The target was the ribonuclease P protein component of Clostridium perfringens.

Target sequence: MLLSLRKNNEFRTVYRRGKSYANDLLVLYVYPNRKNVTKDGERFNKVGVSVSKKVGKSVVRSRVKRLILENYRLNSSELKEGYDFVFIARVAINGKDFKQVGKAMNNLIKKAGLRDNEKIVHSND

Starting nanobody, numbered sequentially along the chain: EVQLVESGGGLVQAGGSLRLSCAASGFSISTSIMDWYRQAPGKQRVVVASITPKGGTWYSNSVKGRFTISRDNAKNTVYLQMNSLKPEDTAVYYCAAIDLSGGPDTEDYWGQGTQVTVSS

Predicted structure:
């Protein structure tokens, strides 16, 4: 189940306190949030997506958001937990396909050191 | 009214240096991701350098080690120091901003560009 950032102040906190990583299509903010824990003590992640009006009309922006979230969902089980993430789409993302967005996202996940090596080792071998 | 005004472009010999400036008005760069893009003749506009509000930087492989982006929040100005210039750096350079102050609803702003020409 994908948990999302929804409130303006959640995004602003991530921008203010998080670390950032960038490439030509996306910017990723990463904020370790101690409140991301269930009643049972399990840590979880939240994700937010920002797509400016300059990327395109509402339909284009909705497509870009879906491409980002779908790629994130496919990676989410392999990620370290307890974080708030925000992906910010750059204008160049317009017209990119699922694979191109996925490559850009994986590049940022790697730069940020977000993969849980224990999970990845089981998956790859 | 939001403006980004680039300056410092010009003609320079290969191996030389230029410093570009981007003066911002109508918004604060302190809450913005600031970018330098370039567009060479017949090519697509591409981002070559980026600096975040907290000072984190990114560079494309084509300019890494030669270009340095910096910001002066007090002057609301972003800089691009370009060293060891090559003819392939010839392009129109654009300052751009992603204003994060609106939270999930970001705004993008663009300057009009400044020409950089590197002669061999």

Every structure described here, and every gain, loss or lack of change in binding, was computed rather than measured.

Trial 1 combined Lys54→Gln in the binder's CDR2 with Ile98→Leu in CDR3, and predicted binding was unchanged. Lys54 had hydrogen-bonded to the backbone of target Arg17, whereas glutamine bonded to the target's Tyr15 backbone, Ser20 and Tyr29. Leucine, however, only grazed target Ile88, where isoleucine had packed, and hydrogen bonds elsewhere were lost. Gains and losses may have cancelled, and the starting design remained the parent.

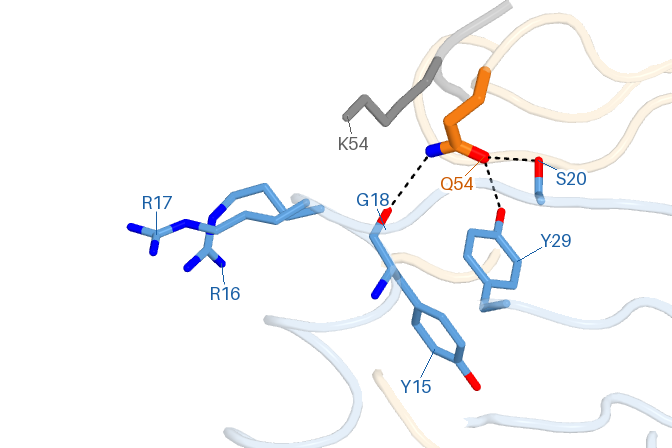
Lys54→Gln near target Tyr15, Arg17, Ser20 and Tyr29, with the old side chain gray, the new one orange and target residues blue. In every panel, a dashed line is a polar contact in that particular model; some don't hold up in repeat predictions, and the text doesn't count them.

Trial 2 paired Lys54→Arg with Pro104→Gly in CDR3, and predicted affinity rose. Arginine, with its several hydrogen-bond donors, engaged the target backbone at Arg16, Arg17 and Gly18. Glycine gave up proline's packing against target Asn8 and Phe11, but kept the backbone bond to Ser50 and added one to Asn8, perhaps because it has the backbone NH that proline lacks. Neither edit could be credited alone, and both were carried forward.

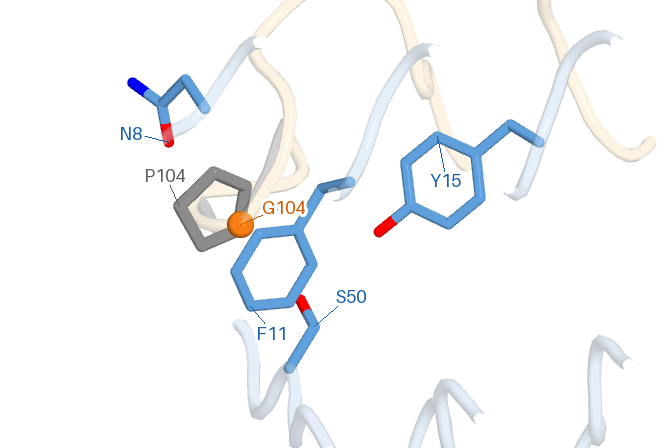
Pro104→Gly beside target Asn8, Phe11 and Ser50.

Trial 3, Arg54→Gln alone, was predicted to boost binding. Arginine's backbone contacts gave way to hydrogen bonds with the target's Tyr15 backbone and Tyr29, plus packing against Tyr29. In this pose, a shorter, neutral amide apparently suited the site better than a long, charged side chain. This variant became the parent.

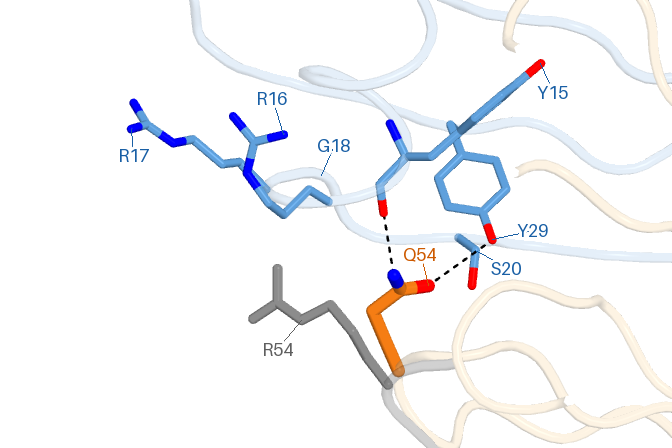
Arg54→Gln among target Tyr15, Arg16, Arg17, Gly18 and Tyr29.

In trial 4, Thr106→Glu in CDR3 was predicted to be damaging. Glutamate preserved threonine's hydrogen bond to target Ser50 and also reached Tyr15. Yet binder Gly103 lost its backbone bond to target Tyr15, and Gly104 lost those to target Asn8 and Ser50. The longer side chain probably disturbed the neighbouring loop, so Thr106 stayed.

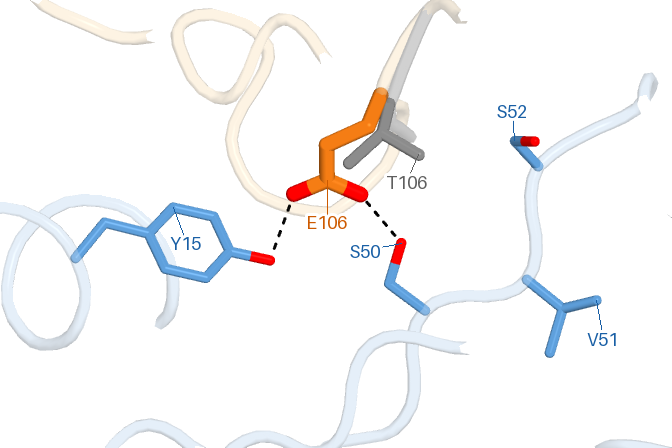
Thr106→Glu with target Tyr15 and Ser50.

Asp105→Phe, the CDR3 edit of trial 5, left predicted binding unchanged. Aspartate had only brushed target Asn8, while the phenyl ring rested against it. A hydrophobic ring presumably gained little from so polar a partner, and the edit was not kept.

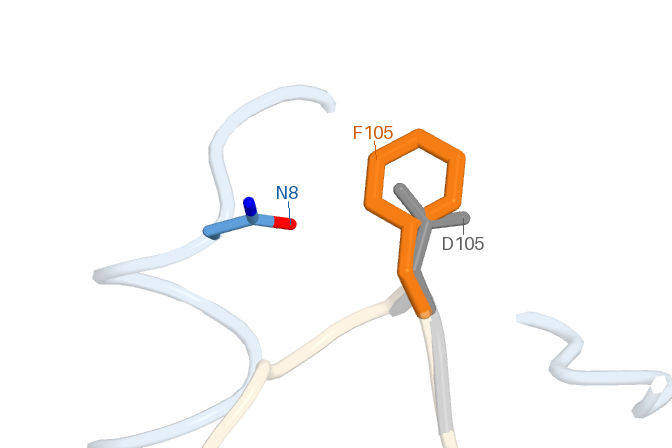
Asp105→Phe next to target Asn8.

Trial 6 joined Ile33→Val in CDR1 with Ser101→Trp and Gly104→His in CDR3, and predicted binding was far weaker. Valine still touched target Val27, and histidine kept glycine's backbone bonds while reaching target Phe11. Tryptophan lay against target Arg16, but serine's backbone bond to Arg12 disappeared, as did binder contacts with target Tyr15, Asp24 and Ile88. Added bulk may have unseated CDR3, although no single edit could be blamed. The parent was retained.

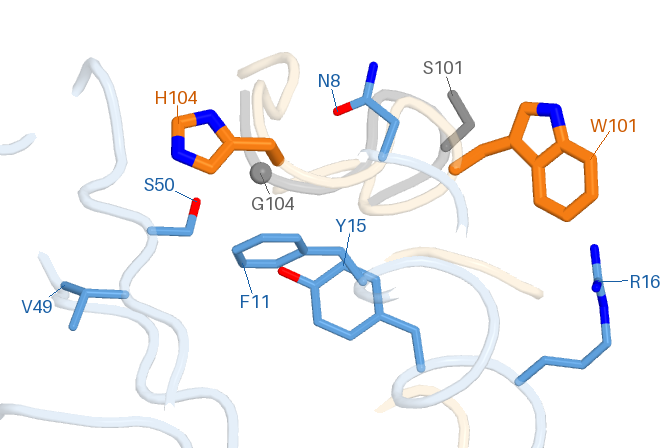
Gly104→His and Ser101→Trp near target Asn8, Phe11, Arg16 and Ser50.

With Thr52→Tyr in CDR2, predicted affinity fell in trial 7. Threonine had both packed against and hydrogen-bonded to target Ser20. Tyrosine covered target Ser20 and Val27 without that bond, and binder Gln54 lost its bond to target Tyr29. A small hydroxyl-bearing residue seemed the better fit, and Thr52 remained.

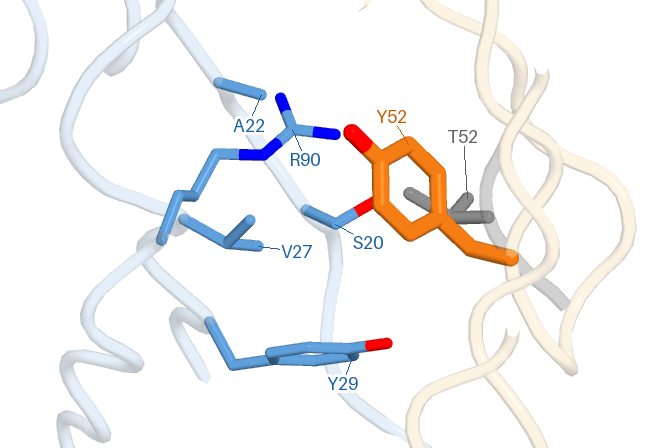
Thr52→Tyr facing target Ser20, Val27 and Tyr29.

Trial 8 made the edit Ile98→Trp, which was predicted to diminish binding greatly. Isoleucine had rested on target Ile88, while tryptophan spread across Ser52, Ile88, Ala89, Arg90 and Val91. The contacts alone did not explain the drop, though the large indole may have crowded the site. Touching more of the target did not guarantee a better design, and the edit was discarded.

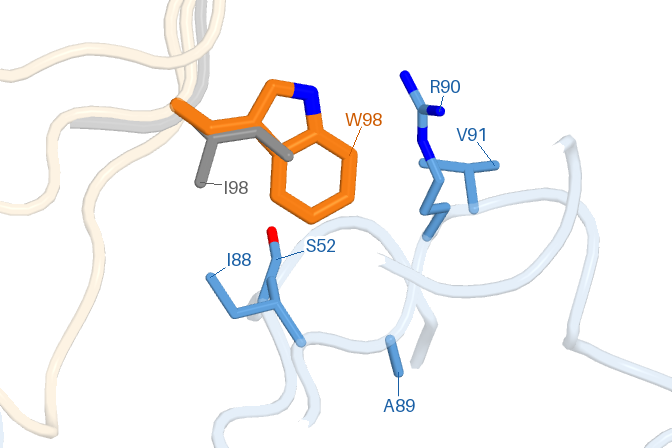
Ile98→Trp against target Ser52 and Ile88 through Val91.

Trial 9 brought together Gln54→Thr, Trp58→Phe in CDR2 and Gly104→Pro, and predicted binding was reduced. Threonine bonded to target Ser20 in place of Tyr15 and Tyr29. Phenylalanine preserved tryptophan's packing along target Ala22, Asn23 and Asp24, while proline traded the backbone bond to target Asn8 for packing. Losing glutamine's contacts plausibly contributed, but the edits were not separated, and none was kept.

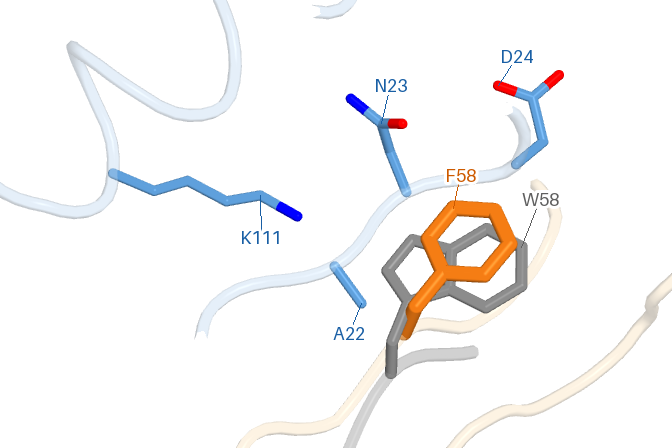
Trp58→Phe alongside target Ala22, Asn23 and Asp24.

Gly104→Asn and Thr106→Asn, in trial 10, were together predicted to be damaging. Asn106 still hydrogen-bonded to target Ser50, but Asn104, now touching target Phe11, lost its backbone bond to Ser50. Binder Ile98 also left target Ile88. The same backbone bond had vanished in trial 4, suggesting that it helped anchor the loop. The parent stayed as it was.

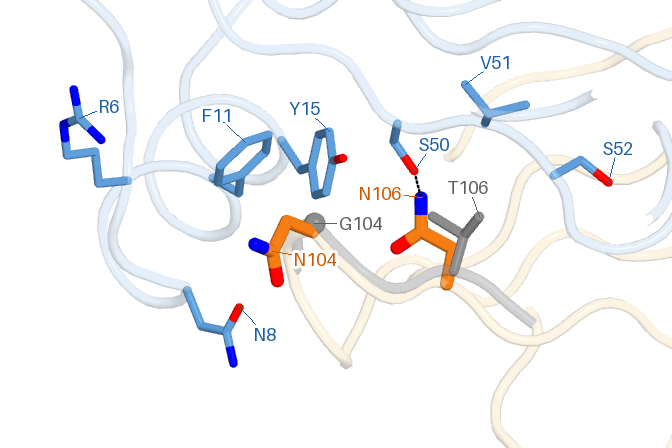
Gly104→Asn and Thr106→Asn near target Asn8, Phe11 and Ser50.

Trial 11 combined Asp35→Trp in CDR1, Ser50→Trp in CDR2 and Gly104→Ser, and predicted binding was weaker. The binder's Asp35 and Ser50 had held target Arg90 through a salt bridge and a hydrogen bond, respectively. Now Trp35 packed against target Ala22, Val27 and Arg90, Trp50 also leaned on Ala22, and Ser104 retained glycine's backbone bonds. Binder Thr52 lost hold of target Ser20, possibly because two large rings occupied the same area. These edits were dropped.

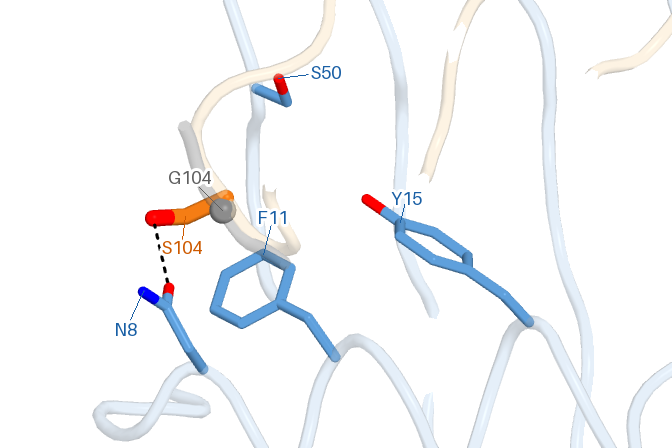
Gly104→Ser with target Asn8, Phe11 and Ser50.

In trial 12, Gly102→Ser and Gly103→Leu in CDR3 were predicted to be tolerated. The glycines' backbone bonds to target Asn8 and Tyr15 were lost, and serine found no lasting partner. Leucine, however, packed against target Asn8 and Arg12, and binder Asp105 engaged target Val51. The new contacts may have offset the losses, and the parent was kept.

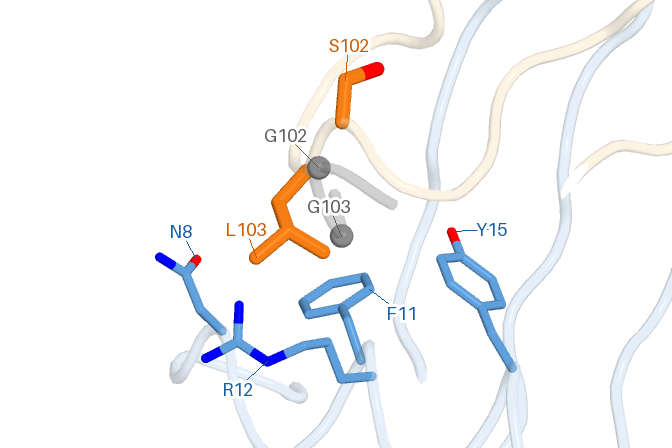
Gly102→Ser and Gly103→Leu beside target Asn8, Arg12 and Tyr15.

Trial 13 made Gly104→Ser alone, and predicted affinity held steady. Serine preserved the backbone bonds to target Asn8 and Ser50, adding a side-chain bond to Asn8 and packing against Phe11. It was not carried forward, but its neutrality suggested that the tryptophan edits lay behind the decline in trial 11.

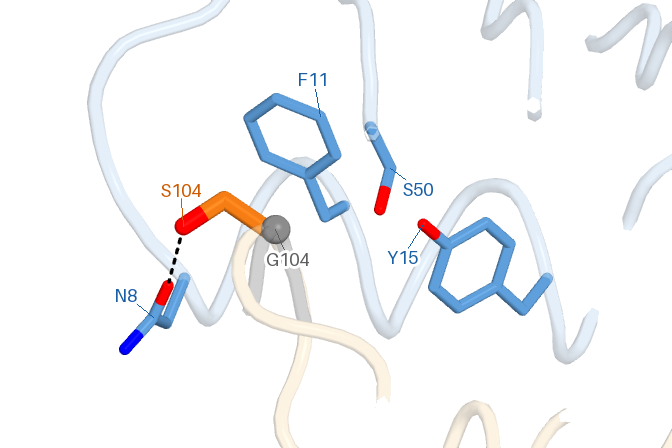
Gly104→Ser among target Asn8, Phe11, Tyr15 and Ser50.

Gln54→Asn, Trp58→His and Ser101→Thr made up trial 14, in which predicted binding was essentially unchanged. Asparagine bonded to the backbone of target Gly18 instead of Tyr15 and Tyr29. Histidine stayed against target Ala22 and Asn23 and added hydrogen bonds to the Ala22 backbone and Asp24, perhaps compensating. Threonine maintained the backbone bond to target Arg12. The parent did not change.

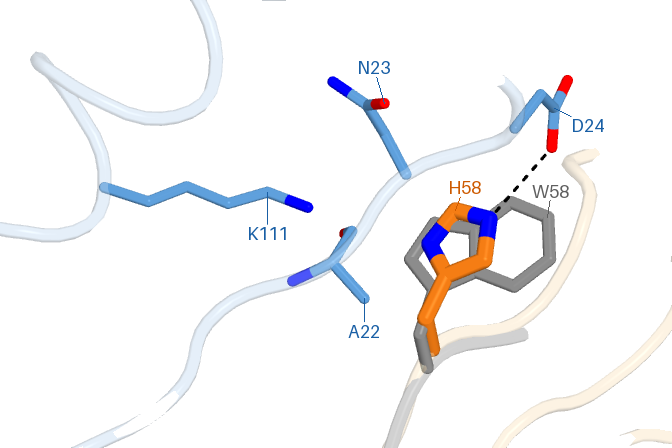
Trp58→His near target Ala22, Asn23 and Asp24.

Trial 15 paired Asp35→Trp with Trp58→Asn, and predicted binding was slightly improved. Trp35 replaced the salt bridge to target Arg90 with packing against Ala22, Val27 and Arg90. Asn58 left the target's Ala22 to Asp24 stretch and only skimmed Lys19 and Ser20. The pose shifted, and the framework made new contacts: binder Tyr37 hydrogen-bonded to target Arg90 and the Asn23 backbone, and binder Arg45 formed a salt bridge with target Asp24. Binder Ile33, Val47 and Ser50 lost contacts, which may explain why the gain was small. Both edits entered the parent.

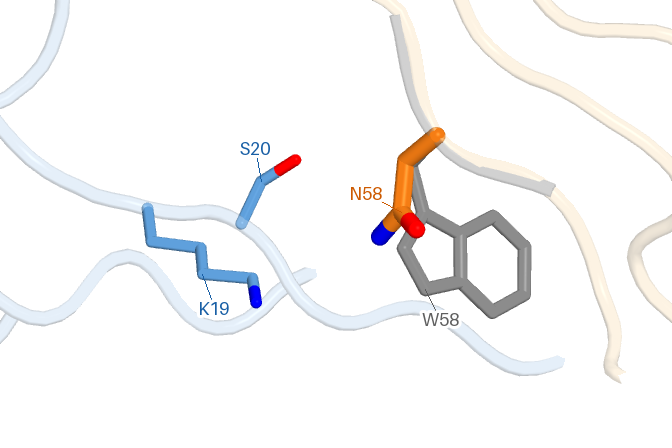
Trp58→Asn near target Lys19 and Ser20, with the old binder laid onto the new pose.

Trial 16 combined Gln54→Arg, Asn58→Trp and Asp108→Glu in CDR3, a set predicted to be advantageous. In the shifted pose, Gln54 had scarcely reached target Tyr15 and Arg16, whereas arginine bonded to the backbone of Arg17 and Gly18. The preference seen in trial 3 may therefore have depended on the pose. Trp58 only grazed target Asn124. Glu108 kept aspartate's contacts, including a salt bridge to target Arg90, and added a backbone bond to target Lys54. Binder Ile33 regained target Val27, while binder Arg45 lost its salt bridge. The edits' separate contributions were unresolved, and all were kept.

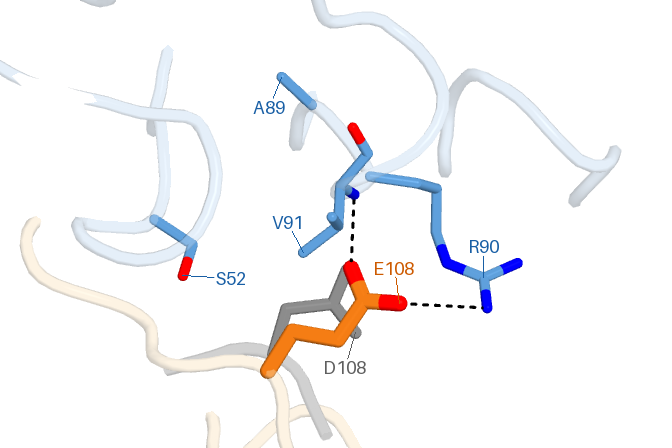
Asp108→Glu beside target Ser52, Arg90 and Val91.

The trial 16 variant was the best overall, with predicted binding far stronger than that of the start. Its net edits were Asp35→Trp, Lys54→Arg, Pro104→Gly and Asp108→Glu.

Final sequence: EVQLVESGGGLVQAGGSLRLSCAASGFSISTSIMWWYRQAPGKQRVVVASITPRGGTWYSNSVKGRFTISRDNAKNTVYLQMNSLKPEDTAVYYCAAIDLSGGGDTEEYWGQGTQVTVSS

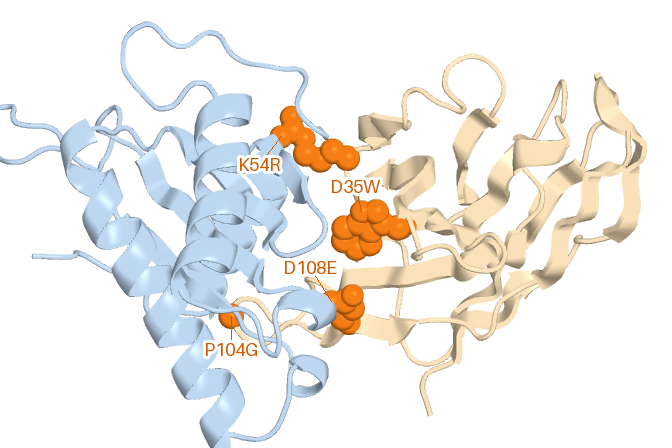
The whole final complex, with the target pale blue, the binder pale orange and side chains that differ from the start as orange spheres.

Against this target, the predictions favored a CDR3 whose backbone could hydrogen-bond to target Asn8, Arg12, Tyr15 and especially Ser50. That went with glycine or serine at binder position 104 and threonine at 106, while positions 102, 103 and 105 were more permissive. The binder's aliphatic Ile98 and Leu100 covered target Ile88, Tyr15 and Tyr29, and its Ile33 covered target Val27. In the best pose, target Arg90 was met by the binder's aromatic Trp35, hydrogen-bonding Tyr37 and acidic Glu108. In CDR2, the predictions favored a small polar residue at 52 and a hydrogen-bond donor at 54, glutamine in the original pose and arginine in the best shifted design. They disfavored tryptophan at 98, tyrosine at 52, glutamate at 106, and combinations that put bulky residues at both 101 and 104 or at both 35 and 50.